An arginine stands out from a largely acidic helical face of a bacterial limonene-1,2-epoxide hydrolase, the surface approached here by a nanobody. Structures and outcomes alike are computed, so every statement about binding is a prediction from a modeled interface rather than a measurement.

Target sequence: MSVQEQIVYEVLEMWTRGQEETIQTWRDHCLPDFIWWNSGRGAVIGLEASIKKIEGMHEHLHFSYLKVPVKNFVSVGNVVIVERIDELYLEDGSLLQAVPVVGVVEFEGEKIKEWRDYCDDWVLKRQLQQKQ

Starting nanobody: EVQLQESGGGLVQAGGSLRLSCAASGRLFKGLILGWFRQAPGKEREFVAEIDWSDGSTYYADSVKGRFTISRDNAKNTVYLQMNSLKPEDTAVYYCAAYFRVSPDHPYWGQGTQVTVSS

The predicted pose of the binder on its target:
């Protein structure tokens, strides 16, 4: 397991632990000009802008915690590709939503330059509409 | 790249003790779990104990609770399994493993160390 691979796993793992752990992990491993791209939503440019977006997501999504089971994981050069499911749970432990995601993570050395998450835009839009 | 090297296995009489070591080469990151698994002849590999490298939290299989203790030395990049009150049923090859909770089905394995408990 390479350093780049461990960093991707750490980011996913800390995401399951909560917002504060997620933000700290992004500060630890992402470049200041980090790009966070999501299919259907486009790019967020800059680490601080991306952190603000994470904070906004917790205000708009009605879930208590998440799990991120990894299905497939591969690296090529300075790119790590991770196939996972983002599983959103309510406080009582029931599954609210399961979103299949393929993440493409580009590194510059040991720092994350860009993280692109590809998922079905219709699934994400349906989840947001259900919250209204 | 992380590599795992087990040591400390051997022959011991029932009721005896052994301490296994797992030395990790390379940098270990937050969320990494180091664990011990064992495989007896003709059986599937089974979980024994695990420790979260960063916060030190532990978890044990029911069959070893109260007899085995997992611990870590972060300065040496090493995890230990203290095995007390050993039984012939504990005879197995013991493997160190590294994994993340998000990907528990894809552990990185050491080579294994033989533990033999004679009656």
């Amino acid at each position: 397991m390479s350093v780049q691979e461990q960093i991707v796993y750490e980011v996913l793992e800390m995401w399951t632990r909560g917002q504060e752990e997620t933000i700290q992990t992004w500060r630890d491993h992402c470049l200041p000009d980090f790009i966070w791209w999501n299919s259907g939503r486009g790019a967020v440019i800059g680490l601080e802008a991306s952190i603000k977006k994470i904070e906004g997501m917790h205000e708009h999504l009605h879930f208590s915690y998440l799990k991120v089971p990894v299905k497939n994981f591969v690296s090529v050069g300075n790119v790590v590709i991770v196939e996972r499911i983002d599983e959103l749970y309510l406080e009582d432990g029931s599954l609210l939503q399961a979103v299949p995601v393929v993440g493409v993570v580009e590194f510059e050395g040991e720092k994350i330059k860009e993280w692109r998450d590809y998922c079905d835009d219709w699934v994400l839009k349906r989840q947001l509409q259900q919250k209204q | 790249e992380v590599q795992l090297q087990e040591s400390g296995g051997g022959l011991v009489q029932a009721g005896g003790s052994l301490r296994l070591s797992c030395a990790a080469s390379g940098r270990l990151f937050k969320g990494l779990i180091l664990g011990w698994f064992r495989q007896a002849p003709g059986k599937e590999r089974e979980f024994v104990a695990e420790i979260d490298w960063s916060d030190g939290s532990t978890y044990y299989a029911d069959s070893v609770k109260g007899r085995f203790t997992i611990s870590r030395d972060n300065a040496k990049n090493t995890v230990y399994l203290q095995m007390n009150s050993l039984k012939p049923e504990d005879t197995a090859v013991y493997y160190c493993a590294a994994y993340f909770r998000v990907s528990p089905d894809h552990p990185y394995w050491g080579q294994g160390t033989q533990v033999t408990v004679s009656s």

Residues are numbered sequentially along each chain, not by an antibody scheme. The nanobody's CDR1 lies against target Gln6 and Glu10, CDR2 meets Arg17, and CDR3 reaches across Tyr9 and Glu13 to Val68 and Val70. Each candidate is compared with the template, the best design so far.

## Candidate 1: V102I and Y108F

This pair of CDR3 mutations is predicted to impair binding. Ile102 keeps valine's contacts, including packing on target Leu12, Val68 and Val70, so its extra carbon finds no new partner. Phe108 still rests on target Met1 and adds Gln6, but the nanobody loses backbone hydrogen bonds to both residues elsewhere. Neither mutation can be blamed individually.

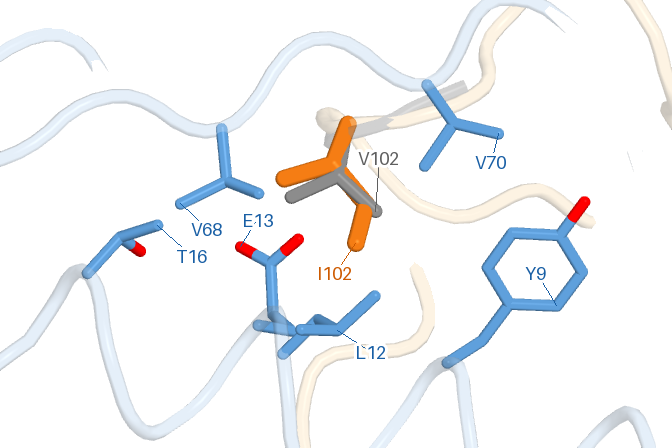
V102I is shown near target Leu12, Val68 and Val70, with the old side chain gray, the new one orange and target residues blue. Here and below, any dashes link polar atoms that lie close in one sampled model; only those that persist from model to model count as bonds in the text.

## Candidate 2: F100Y and Y108W

The calculation favors F100Y with Y108W. In CDR3, Phe100 packs on target Met1 and Tyr9; Tyr100 keeps Tyr9, trades Met1 for Glu13 and hydrogen-bonds to Gln6. Trp108 extends its position's packing from Met1 to Gln6. A hydroxyl and a broader ring plausibly suit this partly polar surface, though their contributions are not separated. Both mutations enter the template.

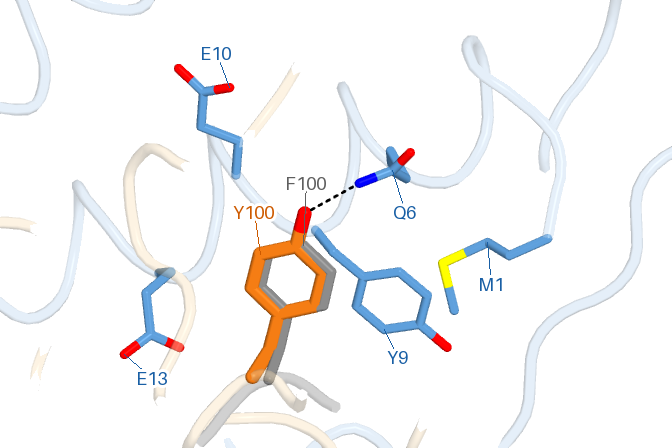
F100Y is shown among target Met1, Gln6, Tyr9, Glu10 and Glu13.

## Candidate 3: K30H and V102R

With K30H and V102R, the nanobody is expected to be a much weaker binder, and it has no reliable placement on the target. In the template, CDR1's Lys30 forms a salt bridge with target Asp28, while Val102 occupies a largely hydrophobic patch. Histidine is shorter than lysine and mostly neutral, and arginine brings bulk and charge to the patch, so either could be responsible.

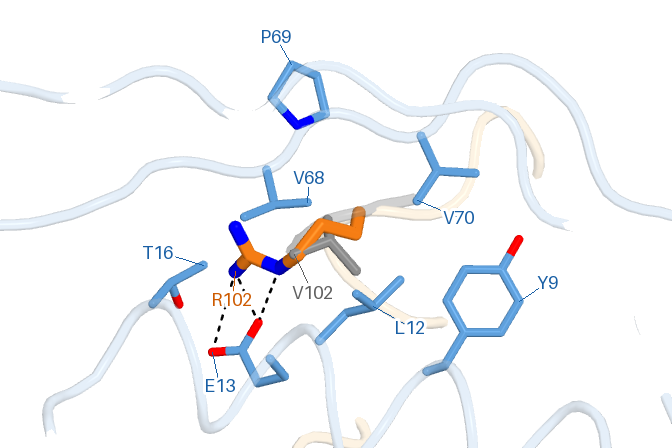
V102R is shown near target Leu12, Glu13, Val68 and Val70.

## Candidate 4: K30A and V102F

This combination is strongly disfavored by the calculation, which cannot settle on a bound arrangement. Alanine gives up lysine's charge and its packing on target Glu10 and Met14. Phenylalanine is hydrophobic like valine, but its ring may crowd the spot where the nanobody's backbone hydrogen-bonds to target Val70.

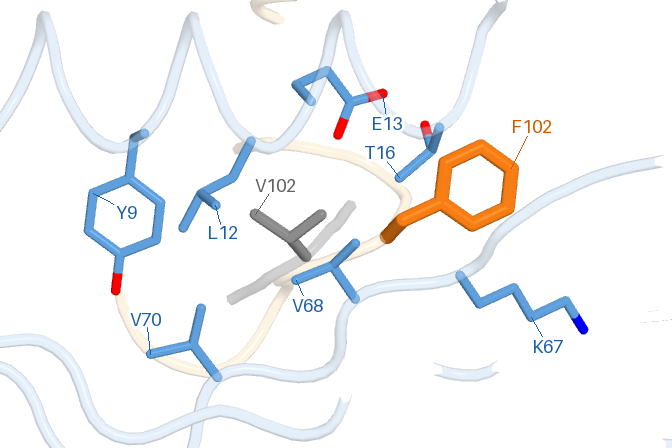
V102F is shown beside target Tyr9, Leu12, Val68 and Val70.

## Candidate 5: L28Y

L28Y, in CDR1, is expected to hurt binding. Leu28 packs on target Gln6 and hydrogen-bonds to it through the backbone. Tyr28 instead lies on target Val3, Ile7 and His29 and hydrogen-bonds to Glu110. Meanwhile, the nanobody's Tyr100 loses its hydrogen bond to Gln6, and Trp108 its packing there. The new contacts apparently do not repay those surrendered around Gln6.

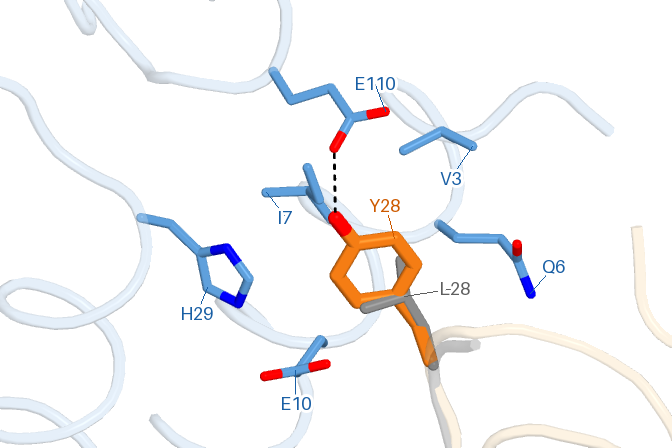
L28Y is shown with target Val3, Gln6, Ile7, His29 and Glu110.

## Candidate 6: G31H

Replacing CDR1's Gly31 with histidine is predicted to impair binding severely. Glycine only grazes target Glu13, Met14 and Arg17, whereas histidine packs on Glu10 and Met14 and makes a backbone hydrogen bond to Glu10. The loop rearranges, however: nanobody Leu28 leaves Gln6, and Lys30 stops packing on Glu10, while Phe29 gains packing. These exchanges hardly explain so large a penalty; the loop may need glycine's small size or flexibility.

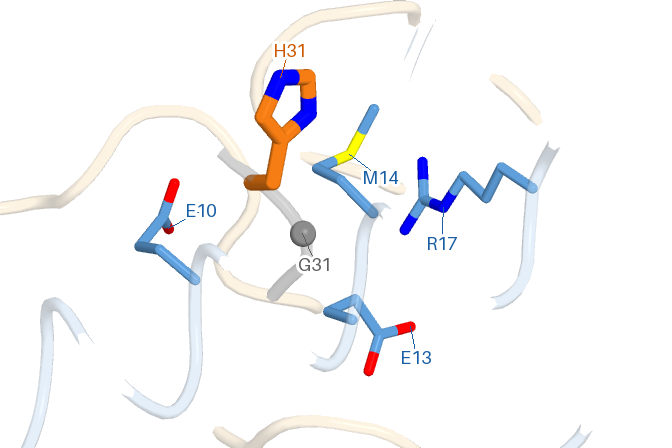
G31H is shown against target Glu10, Glu13, Met14 and Arg17.

## Candidate 7: Y100N and R101S

Mutated at these adjacent CDR3 positions, the nanobody is predicted to bind far more weakly, and its position becomes uncertain. Asparagine is probably too small to replace Tyr100's packing on target Tyr9 and Glu13. Arg101 bonds to Glu13 through its backbone, which serine could also do, but the mutation removes a positive charge near an acidic surface.

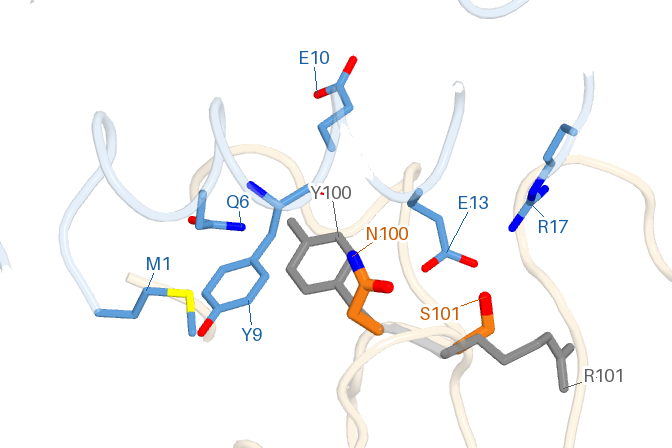
Y100N and R101S are laid onto the template's pose near target Gln6, Tyr9, Glu13 and Arg17.

## Candidate 8: L28D and G31A

Together, L28D and G31A are expected to hurt greatly, leaving no dependable model of the complex. Aspartate replaces the leucine resting on target Gln6 and adds negative charge near Glu10. Alanine adds only a methyl group, but even that may restrict CDR1 beside target Met14 and Arg17. The two effects cannot be disentangled.

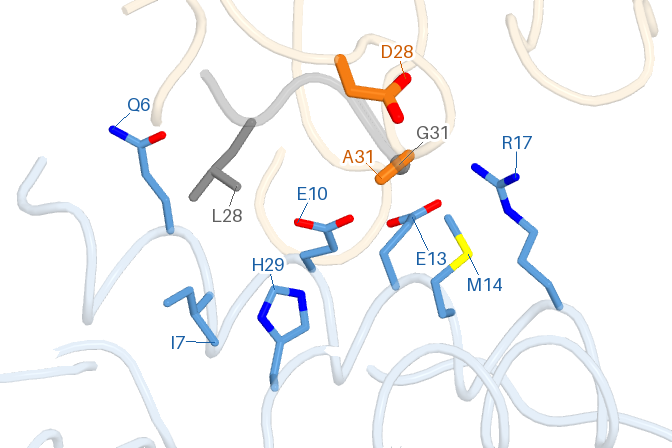
L28D and G31A are shown near target Gln6, Glu10, Met14 and Arg17.

## Candidate 9: R27N and Y100N

The calculation heavily disfavors this pair and finds no convincing way to dock it. CDR1's Arg27 forms a salt bridge with target Glu110, which neutral asparagine cannot reproduce. The ring at position 100 also disappears. Its loss is shared with candidate 7, which suggests, without proving, that it matters.

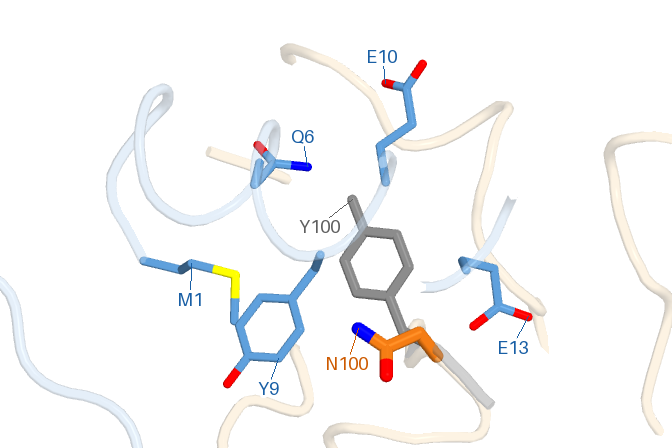
Y100N is laid onto the template's pose beside target Gln6, Tyr9, Glu10 and Glu13.

## Candidate 10: K30L

The K30L nanobody is expected to be a weaker binder. Leucine preserves packing on target Glu10 and Met14 and adds a backbone hydrogen bond to Glu10, but forfeits lysine's hydrogen bond to Thr25 and salt bridge with Asp28. Nanobody Tyr100 also loses its bond to Gln6. Hydrophobic packing alone seems insufficient at position 30.

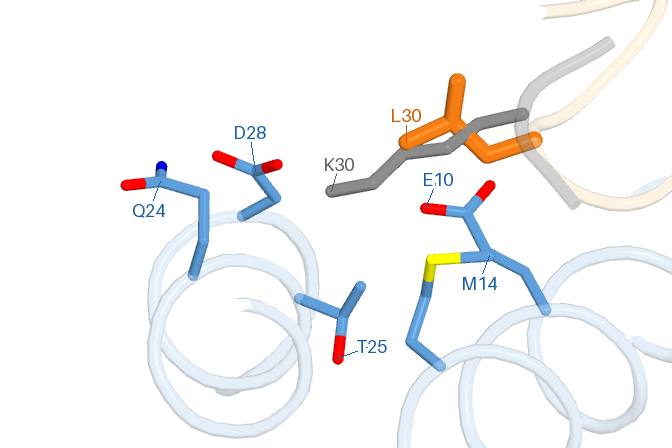
K30L is shown among target Glu10, Met14, Thr25 and Asp28.

## Candidate 11: K30R

K30R is predicted to improve binding. Arginine retains the packing on target Glu10 and Met14 and the salt bridge with Asp28, packs on Thr25 instead of hydrogen-bonding to it, and forms a new salt bridge with Glu10. Nanobody Tyr100 also gains packing on Gln6 and Glu10. The broad guanidinium group probably spans neighboring carboxylates better than lysine's amine. Arg30 joins the template.

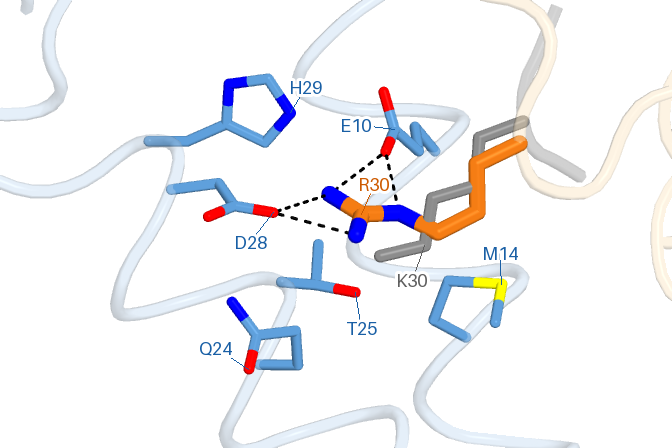
K30R is shown with target Glu10, Met14, Thr25 and Asp28.

## Candidate 12: D52Q and H106N

This double mutant is predicted to bind more tightly. In CDR2, Asp52's salt bridge with target Arg17 gives way to a hydrogen bond and packing from Gln52. In CDR3, His106 has no persistent target contact, and Asn106 merely brushes Tyr9. CDR1 also adjusts, with Arg27 engaging target Val3 and Gln6, and Arg30 turning to Glu21. Both mutations are carried forward.

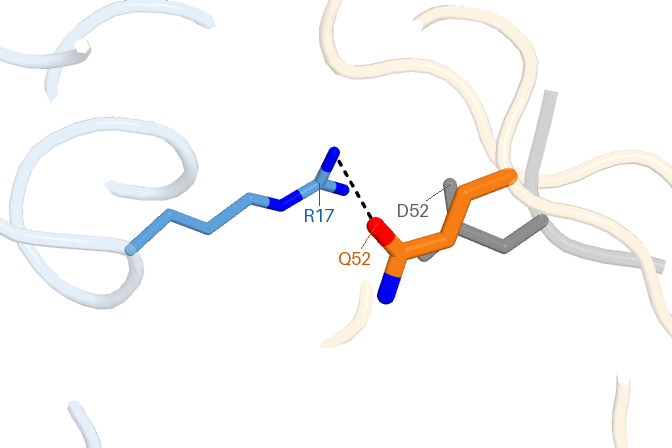
D52Q is shown beside target Arg17.

## Candidate 13: Q52D

Restoring Asp52 while keeping Asn106 is disfavored by the calculation. The salt bridge with target Arg17 returns, replacing glutamine's hydrogen bond and packing, and nanobody Arg30 switches from Glu21 back to Glu10 and Asp28. This reversal isolates a predicted benefit of Gln52. An exposed salt bridge may be worth less here than a longer, neutral side chain lying against the arginine.

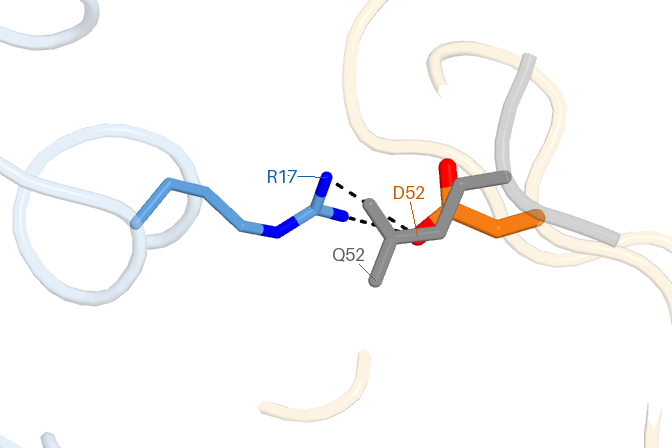
Q52D is shown next to target Arg17.

## Candidate 14: R30N and Y100H

R30N with Y100H is expected to make a far weaker binder. Asn30 keeps the backbone hydrogen bond to target Glu10 but loses the Met14 packing and Glu21 salt bridge. His100 still contacts Tyr9, Glu10 and Glu13, yet no longer reaches Gln6, and nanobody Arg27 loses its bond to Gln6 too. Both shorter side chains probably contribute.

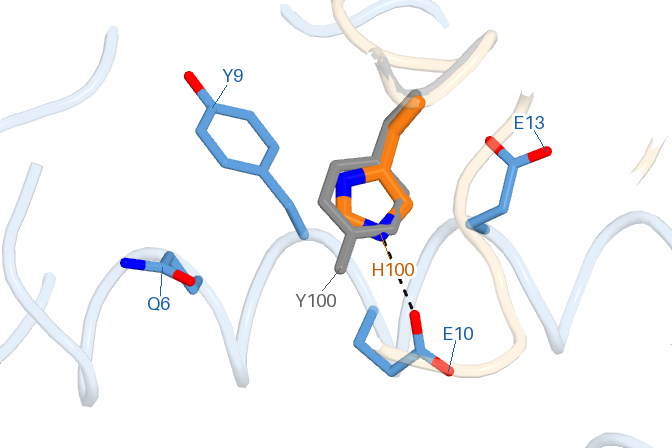
Y100H is shown among target Gln6, Tyr9, Glu10 and Glu13.

## Candidate 15: G31Y and Y100Q

These mutations are predicted to impair binding greatly, and the complex cannot be modeled with certainty. The template's Gly31 now makes backbone hydrogen bonds to target Glu10 and Arg17, a close approach that tyrosine could obstruct. Glutamine at position 100 can hydrogen-bond but lacks the ring that packs on target Gln6, Tyr9, Glu10 and Glu13.

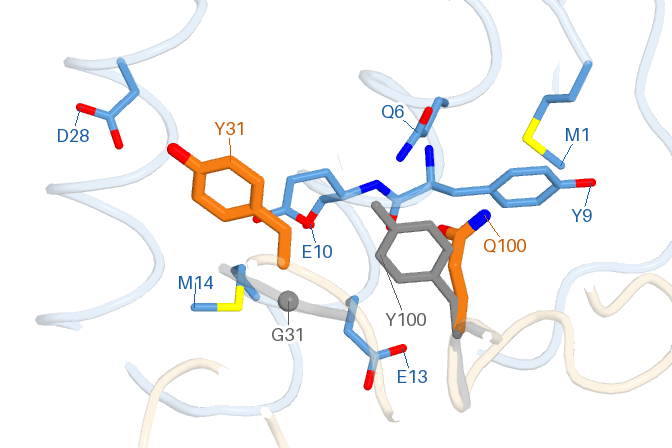
G31Y and Y100Q are laid onto the template's pose near target Gln6, Tyr9, Glu10, Glu13 and Met14.

## What the target asks of a binder

The best design is candidate 12, carrying K30R, D52Q, F100Y, H106N and Y108W. Its interface is modeled with confidence, and it is predicted to bind far more tightly than the starting nanobody.

Final nanobody: EVQLQESGGGLVQAGGSLRLSCAASGRLFRGLILGWFRQAPGKEREFVAEIQWSDGSTYYADSVKGRFTISRDNAKNTVYLQMNSLKPEDTAVYYCAAYYRVSPDNPWWGQGTQVTVSS

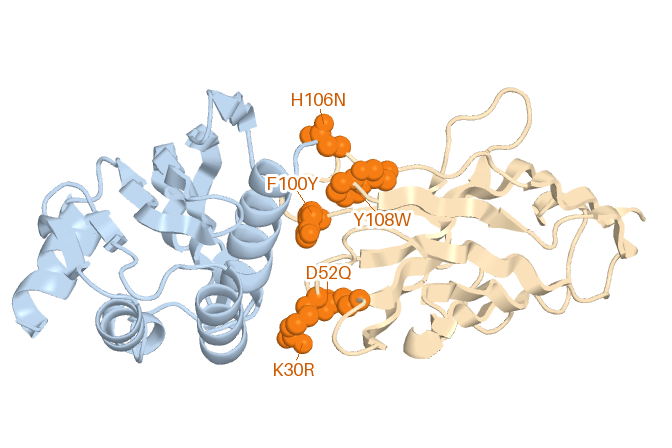
The final complex is shown with the target pale blue, the nanobody pale orange and the mutated side chains as orange spheres.

In CDR1, the predictions favor a long, positive side chain at position 30, preferably arginine, among the target's carboxylates, with glycine at 31 and leucine rather than tyrosine at 28. Nanobody Arg27 pairs with target Glu110, and Phe29 covers Gln6, Ile7, Glu10 and His29. In CDR2, glutamine is preferred to aspartate at 52, opposite target Arg17.

In CDR3, the predictions favor tyrosine at 100, packing along the helix and hydrogen-bonding to target Gln6 and Glu10, compact Val102 against target Leu12, Val68 and Val70, and Trp108 over Met1 and Gln6. These preferences rest on paired mutations and are less certain. The calculations argue against enlarging positions 31 or 102, shrinking 100, removing the charge at 30, or gaining peripheral contacts at the expense of those around target Gln6.